# Nanobody designs against an HPr family phosphocarrier protein from Evansella

Target sequence: MKEKTIIIPEPGLHPEAVSNLVQLAGTYVSSLTISYHGKTVDLKSILGVLSLGIPAGTEIKIIADGEDETDALENIADYFNKQKSA

Starting nanobody, numbered sequentially: EVQLVESGGGLVQAGGSLRLSCAASGSGSSWLNEGWYRQAPGKQRVVVASILDFGFIVYSNSVKGRFTISRDNAKNTVYLQMNSLKPEDTAVYYCWLGDVFDEFYWGQGTQVTVSS

All structures and binding effects described here were computed, and none was measured.

## The CDR2 aromatics and surrounding loops

The first design made Phe56Leu/Gly98Arg in the starting nanobody, the initial template. Phe56 had rested on target Leu24, Tyr79 and Lys82, while Gly98 had no steady partner. The variant's predicted binding fell far short of the template's. No reliable pose emerged to explain why.

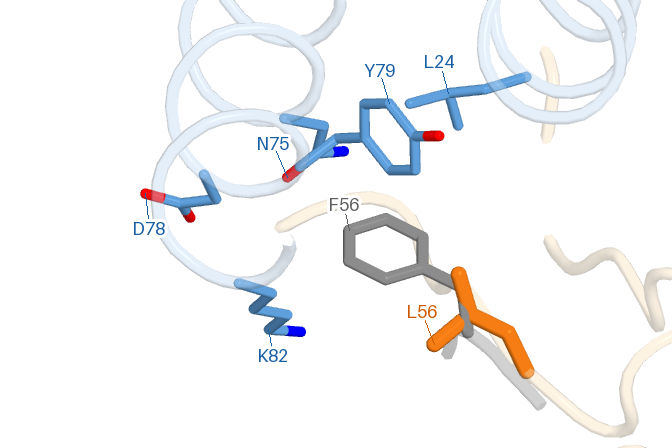
Phe56Leu near target Leu24, Tyr79 and Lys82, with the old side chain gray, the new one orange and target residues blue. Throughout, dashed lines are the polar contacts of just the one model drawn; some don't hold up in repeat predictions, and the text doesn't count them.

Phe54Tyr/Tyr59Phe/Phe101Ile altered Phe54, which lay against target Asn20, Gln23 and Tyr79, and Tyr59, whose backbone hydrogen-bonded to target Asn75. Phe101 had no lasting contact. The prediction was a large regression from the template, with the binder's placement uncertain.

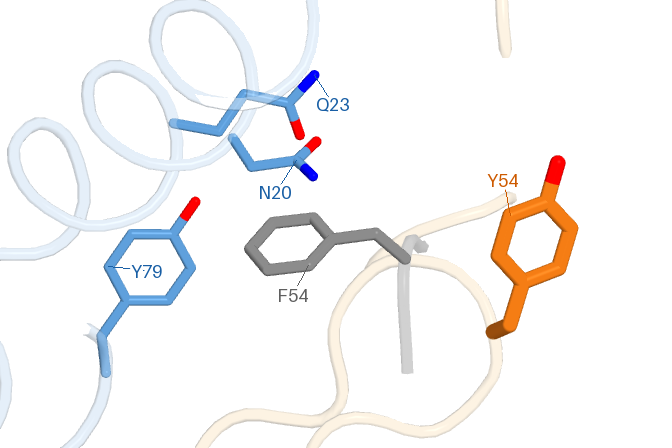
Phe54Tyr, overlaid on the template's pose, beside target Asn20, Gln23 and Tyr79.

In Leu32Asn/Asp53Arg, the leucine had no steady partner and the aspartate only grazed target Gln23. Computed affinity stood far below the template's. The complex could not be modelled confidently, and such sparse contacts did not explain the loss.

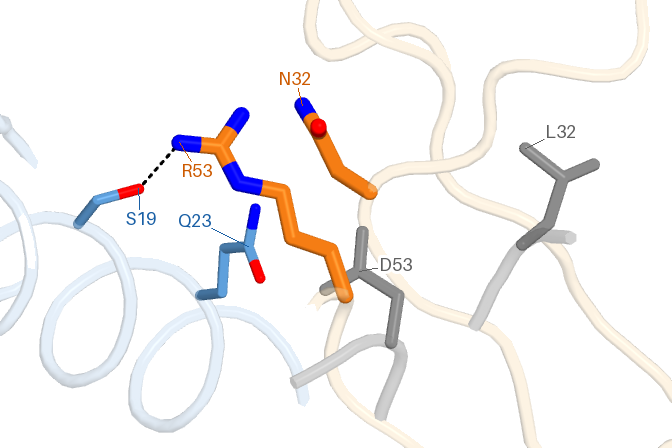
Leu32Asn/Asp53Arg with target Ser19 and Gln23.

Ser29Ala/Tyr59Ile replaced an unengaged CDR1 serine and the tyrosine bonded to target Asn75. This variant outperformed the template in predicted binding and took its place. Ile59 only brushed target Asn75, while binder Val58 gained packing on target Tyr28. That adjustment may have helped, though neither change was tested alone.

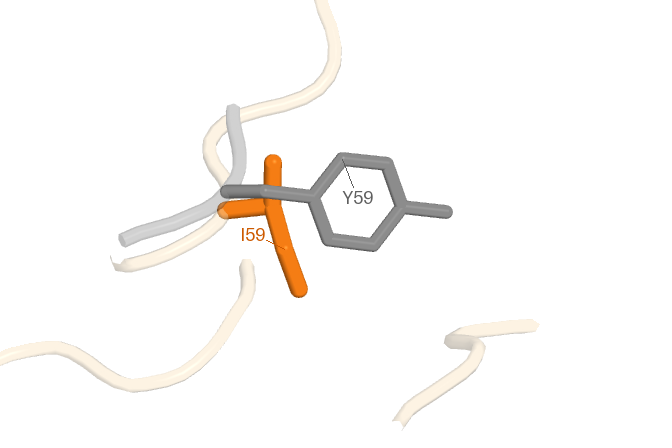
Tyr59Ile, with no target residue near enough to be drawn.

Gly28Ile/Phe54Ser/Ile59Tyr/Val100Ala came next. Phe54 had leaned on target Asn20 and Tyr79, Val100 on target Gln23, and Ile59 faintly on target Asn75, while Gly28 had no stable contact. The design was a steep predicted regression and had no dependable pose. Shrinking two packing side chains at once was a plausible cause.

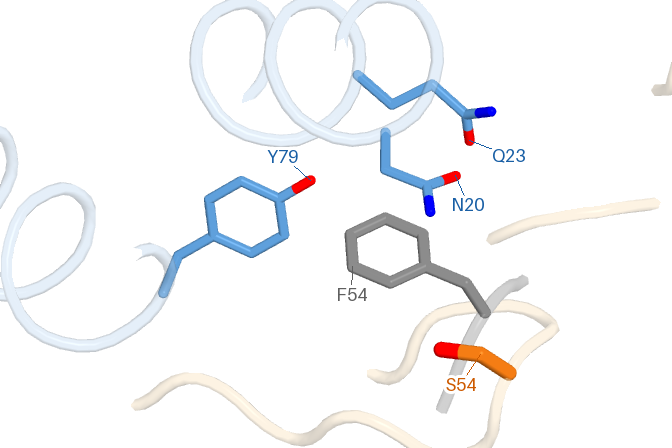
Phe54Ser, placed on the template's pose, with target Asn20, Gln23 and Tyr79.

Phe54Asn/Phe56Leu exchanged both rings that together covered target Asn20, Leu24, Tyr79 and Lys82. Expected affinity stood far below the template's. No convincing pose was found, perhaps because target Tyr79 lost both aromatic partners.

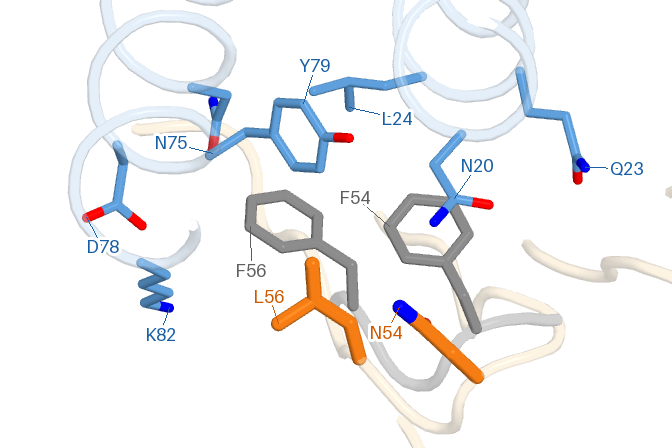
Phe54Asn/Phe56Leu, overlaid on the template's pose, facing target Asn20, Leu24, Tyr79 and Lys82.

## Position 58 and the CDR3 edge

Val58Thr/Phe101Asn put polar groups in place of a valine resting on target Tyr28 and a phenylalanine without a steady partner. In the prediction, the variant underperformed the template by a wide margin. The pose shifted, and Thr58 met target Leu24 and Asn75 instead. Although other contacts formed, the framework lost its hydrogen bond from Tyr37 to the target Thr27 backbone and some packing on target Val29 and Glu67. Those losses probably outweighed the gains.

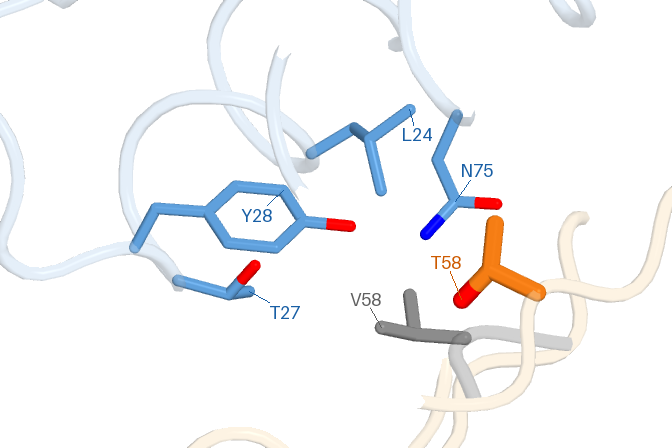
Val58Thr among target Leu24, Thr27, Tyr28 and Asn75.

Leu32Asn/Gly98Arg/Asp102Asn/Phe104Asp involved residues with no lasting contacts, apart from a light touch of Phe104 on target Gly26. It was a predicted improvement and became the template. None of the new side chains engaged the target steadily, but binder Gln44 gained packing on target Glu67, as did Phe54 on target Gln23. The benefit may have been indirect, through loop shape or charge. Leu32Asn and Gly98Arg had each appeared in a much poorer design, so their company evidently mattered.

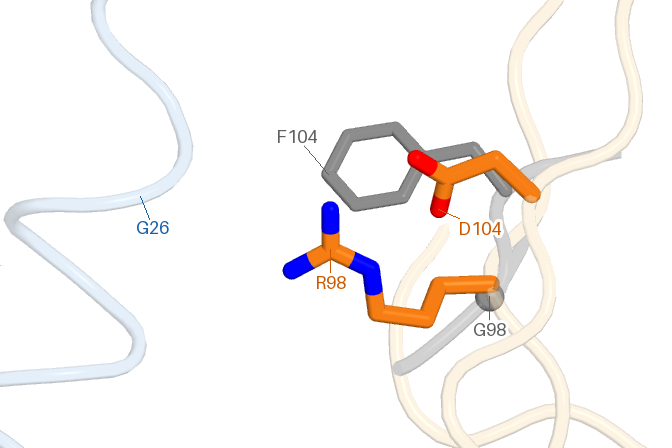
Gly98Arg/Phe104Asp near target Gly26.

## CDR2 against target Asn20, Gln23, Leu24 and Tyr79

Phe54Asn/Ile59Tyr changed the ring spanning target Asn20, Gln23 and Tyr79 and the isoleucine skimming target Asn75. Modelled affinity stood below the template's. Tyr59 restored the backbone bond to target Asn75, and binder Lys64 bonded there too. However, Asn54 reached only target Asn20, and Phe56 left target Leu24. A small amide apparently could not replace the ring's broad surface.

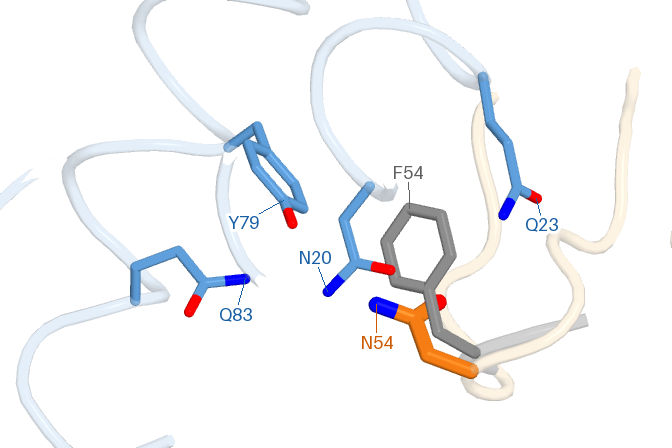
Phe54Asn beside target Asn20, Gln23 and Tyr79.

Ser50Val/Phe54Trp enlarged that same ring and replaced a serine that grazed target Thr27. Predicted binding roughly paralleled that of the template, which was kept. Val50 still only grazed target Thr27. Trp54 covered target Asn20 and Gln23 but not Tyr79, and binder Asp53 lost a hydrogen bond to target Gln23. A larger aromatic seemed tolerable, with no evident advantage.

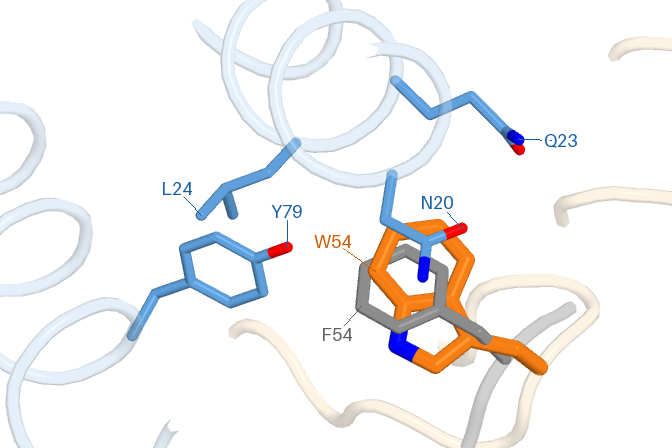
Phe54Trp with target Asn20, Gln23, Leu24 and Tyr79.

Asp53Arg/Phe54Asn/Ile59Tyr repeated the earlier pair of changes and also replaced the aspartate bonded to target Gln23. The computed result was a regression from the template. Arg53 scarcely reached target Gln23, and Asn54 scarcely reached target Asn20. Renewed contacts with target Asn75, from Val58 and the Tyr59 backbone, apparently did not compensate.

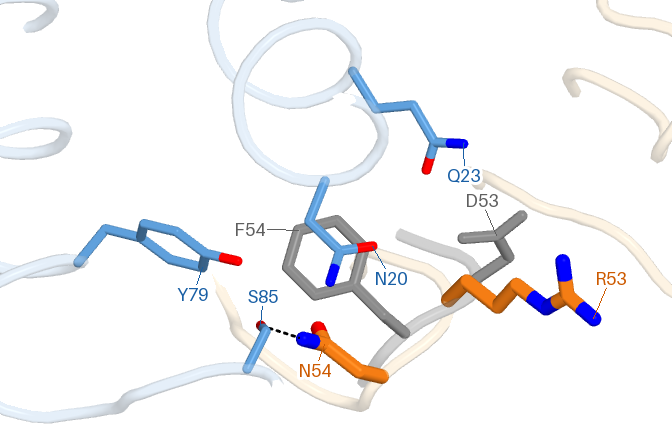
Asp53Arg/Phe54Asn near target Asn20, Gln23 and Tyr79.

Before Asp53Tyr/Phe56Asp/Val58Ile/Ile59Val, Asp53 bonded to target Gln23, Phe56 covered target Leu24 and Tyr79, Val58 met target Tyr28, and Ile59 skimmed target Asn75. Predicted affinity afterwards stood far below the template's. Asp56 formed a salt bridge with target Lys82, Ile58 lay on target Leu24 and Thr27, and Val59 stayed marginal. Target Gln23 lost both its bond to position 53 and its packing with Phe54. A surface ion pair, competing with water, was probably poor payment for these contacts and the lost nonpolar cover.

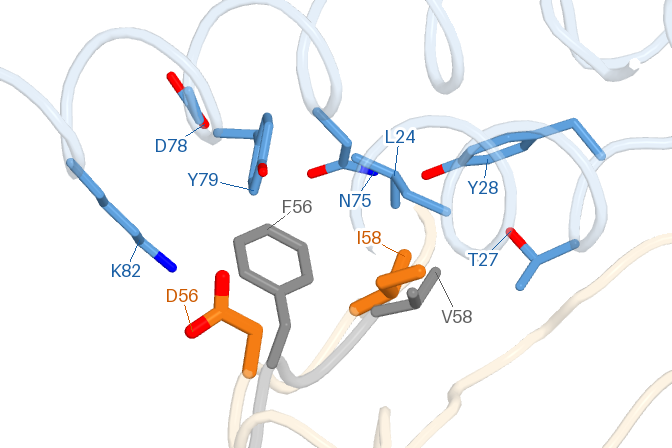
Phe56Asp/Val58Ile with target Leu24, Thr27, Tyr28, Tyr79 and Lys82.

Phe56Leu/Ile59Tyr/Val100Pro changed the ring on target Leu24 and Tyr79, the isoleucine near target Asn75, and a valine that by now had no steady contact. The variant's modelled binding outperformed the template's, and all three changes were carried forward. Leu56 retained target Leu24, the Tyr59 backbone bonded to target Asn75, and Val58 moved from target Tyr28 to Asn75. Pro100 stayed unengaged, and binder Ser60 lost its bond to target Asp71. Unlike the two earlier Phe56Leu designs, this one had Pro100 and the other CDR3 changes, so loop shape may have helped leucine suffice.

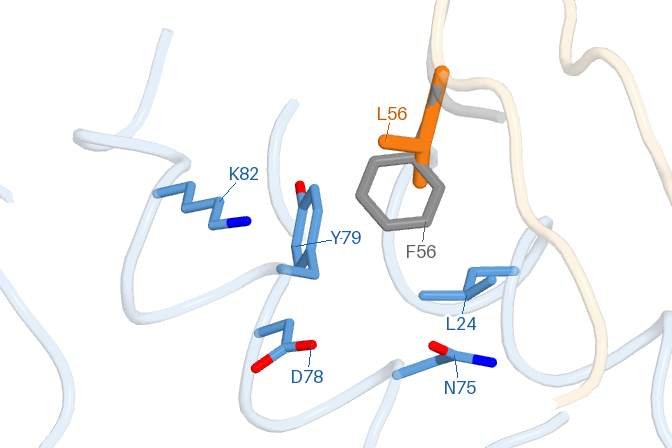
Phe56Leu beside target Leu24, Asn75 and Tyr79.

## CDR1 and CDR2 around target Gln23 and Leu24

Asn33Val/Ser50Tyr/Leu52Ala/Phe54Tyr affected Asn33, hydrogen-bonded to target Gln23, Ser50 at the fringe of target Thr27, Leu52 on target Leu24, and the ring across target Asn20, Gln23 and Tyr79. It was a severe predicted regression, with no trustworthy pose. A lost bond, reduced packing and added bulk could each have contributed.

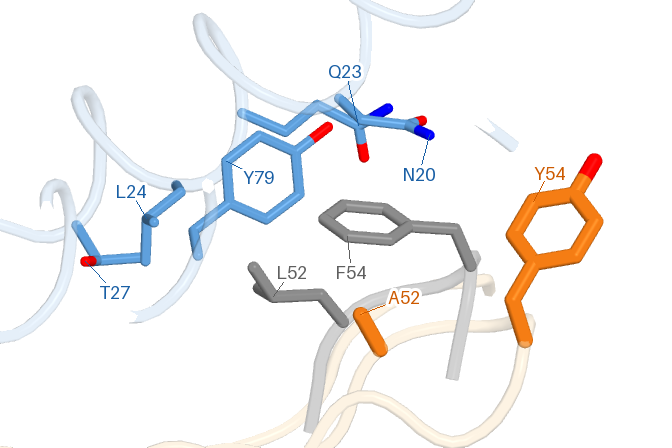
Leu52Ala/Phe54Tyr, set on the template's pose, with target Asn20, Gln23, Leu24 and Tyr79.

Ser30Gly/Asp53Ala trimmed an unengaged serine and the aspartate bonded to target Gln23. Computed affinity stood above the template's, making this the new template. Gly30 had no steady contact and Ala53 only brushed target Gln23, so the contacts did not explain the gain. Possibly the bond had not repaid the cost of stripping water from a charged group.

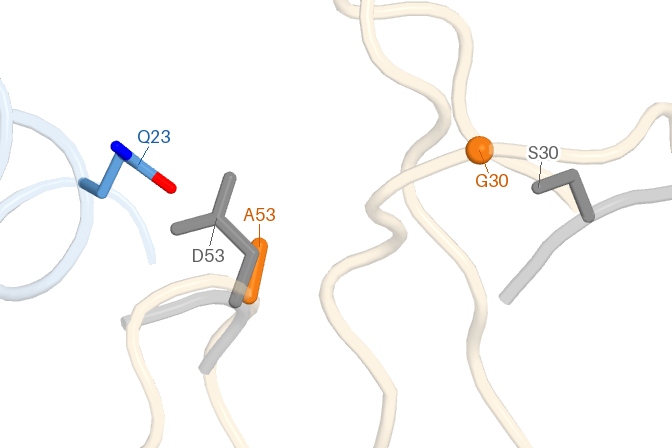
Ser30Gly/Asp53Ala with target Gln23.

Leu52Pro/Phe54Tyr/Tyr59Trp/Arg98His changed the two residues covering target Asn20, Gln23, Leu24 and Tyr79, the tyrosine bonded to target Asn75, and Arg98, which now hydrogen-bonded to the target Gly26 backbone. The variant was predicted to underperform the template badly, and its placement was unresolved. Proline may have distorted CDR2, although all three designs carrying Phe54Tyr had likewise lacked a reliable pose.

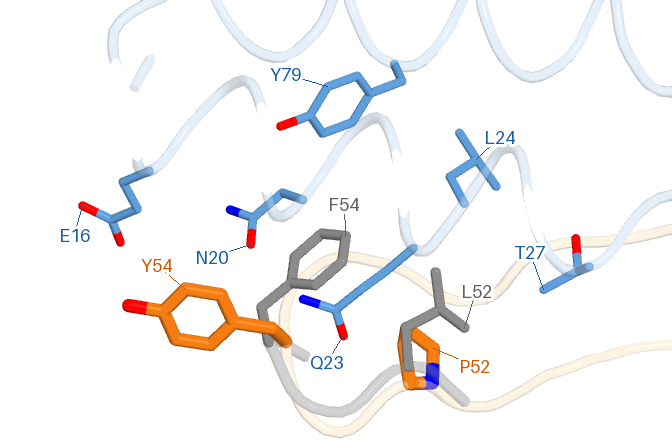
Leu52Pro/Phe54Tyr, overlaid on the template's pose, near target Asn20, Gln23, Leu24 and Tyr79.

Asn33Ala/Ala53Ser/Phe54Ser/Pro100Ala replaced two partners of target Gln23, the bonding asparagine and the packing ring, along with marginal Ala53 and unengaged Pro100. The prediction was a regression from the template. Ser54 only grazed target Asn20, the other three made no lasting contact, and Leu56 came off target Leu24. Losing the hold around target Gln23 was the likeliest reason.

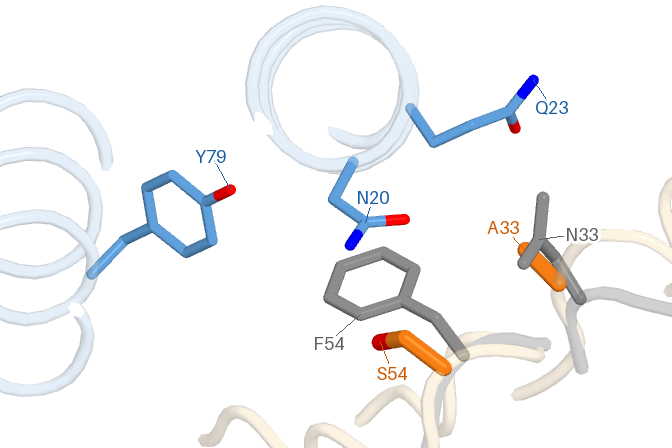
Asn33Ala/Phe54Ser with target Asn20, Gln23 and Tyr79.

Leu52Ile/Tyr59Phe made conservative changes to the leucine on target Leu24 and the tyrosine bonded to target Asn75. Expected affinity stood below the template's. Phe59 kept the backbone bond, but Ile52 merely skimmed target Gln23, Leu24 and Thr27, and Leu56 also lost target Leu24. Isoleucine branches closer to the backbone and probably fitted less well, though this change was not isolated.

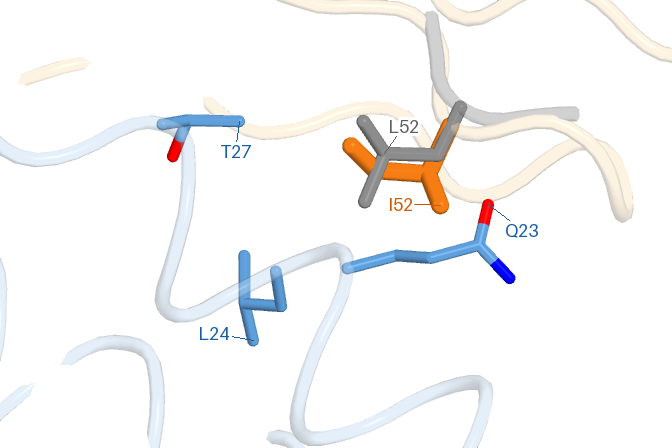
Leu52Ile beside target Gln23, Leu24 and Thr27.

## The whole interface

The best design was the template reached with Ser30Gly/Asp53Ala. It carried Ser29Ala/Ser30Gly/Leu32Asn/Asp53Ala/Phe56Leu/Gly98Arg/Val100Pro/Asp102Asn/Phe104Asp, had a confidently modelled interface, and was predicted to bind far better than the starting nanobody.

Final sequence: EVQLVESGGGLVQAGGSLRLSCAASGSGAGWNNEGWYRQAPGKQRVVVASILAFGLIVYSNSVKGRFTISRDNAKNTVYLQMNSLKPEDTAVYYCWLRDPFNEDYWGQGTQVTVSS

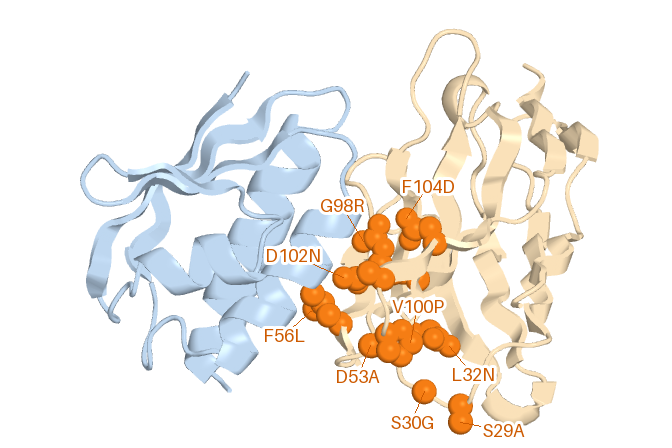
The final complex, with the target pale blue, the binder pale orange and side chains that differ from the start as orange spheres.

The predictions favored a nonpolar CDR2 face against the target's helices. Position 54 did best with phenylalanine across target Asn20, Gln23 and Tyr79, and appeared to tolerate tryptophan. Leu52, Leu56 and Val58 gathered around target Leu24, while alanine sufficed at 53.

Hydrogen bonds ringed this patch: Asn33 to target Gln23, Tyr37 and Arg98 to the target backbone at Thr27 and Gly26, Asn61 to target Asp71 and Glu74, and Lys64 and the backbone of 59 to target Asn75. Framework Lys43, Gln44, Val46 and Val47, never varied, added packing around target Tyr28, Val29, Glu67 and Asp68.

The predictions disfavored designs with small polar residues or tyrosine at 54, replacements for Leu52 or Asn33, aspartate at 56, threonine at 58, or bulky residues at 53. Because every design combined changes, these preferences remained inferences, but preserving close nonpolar packing generally counted for more than adding a hydrogen bond or salt bridge.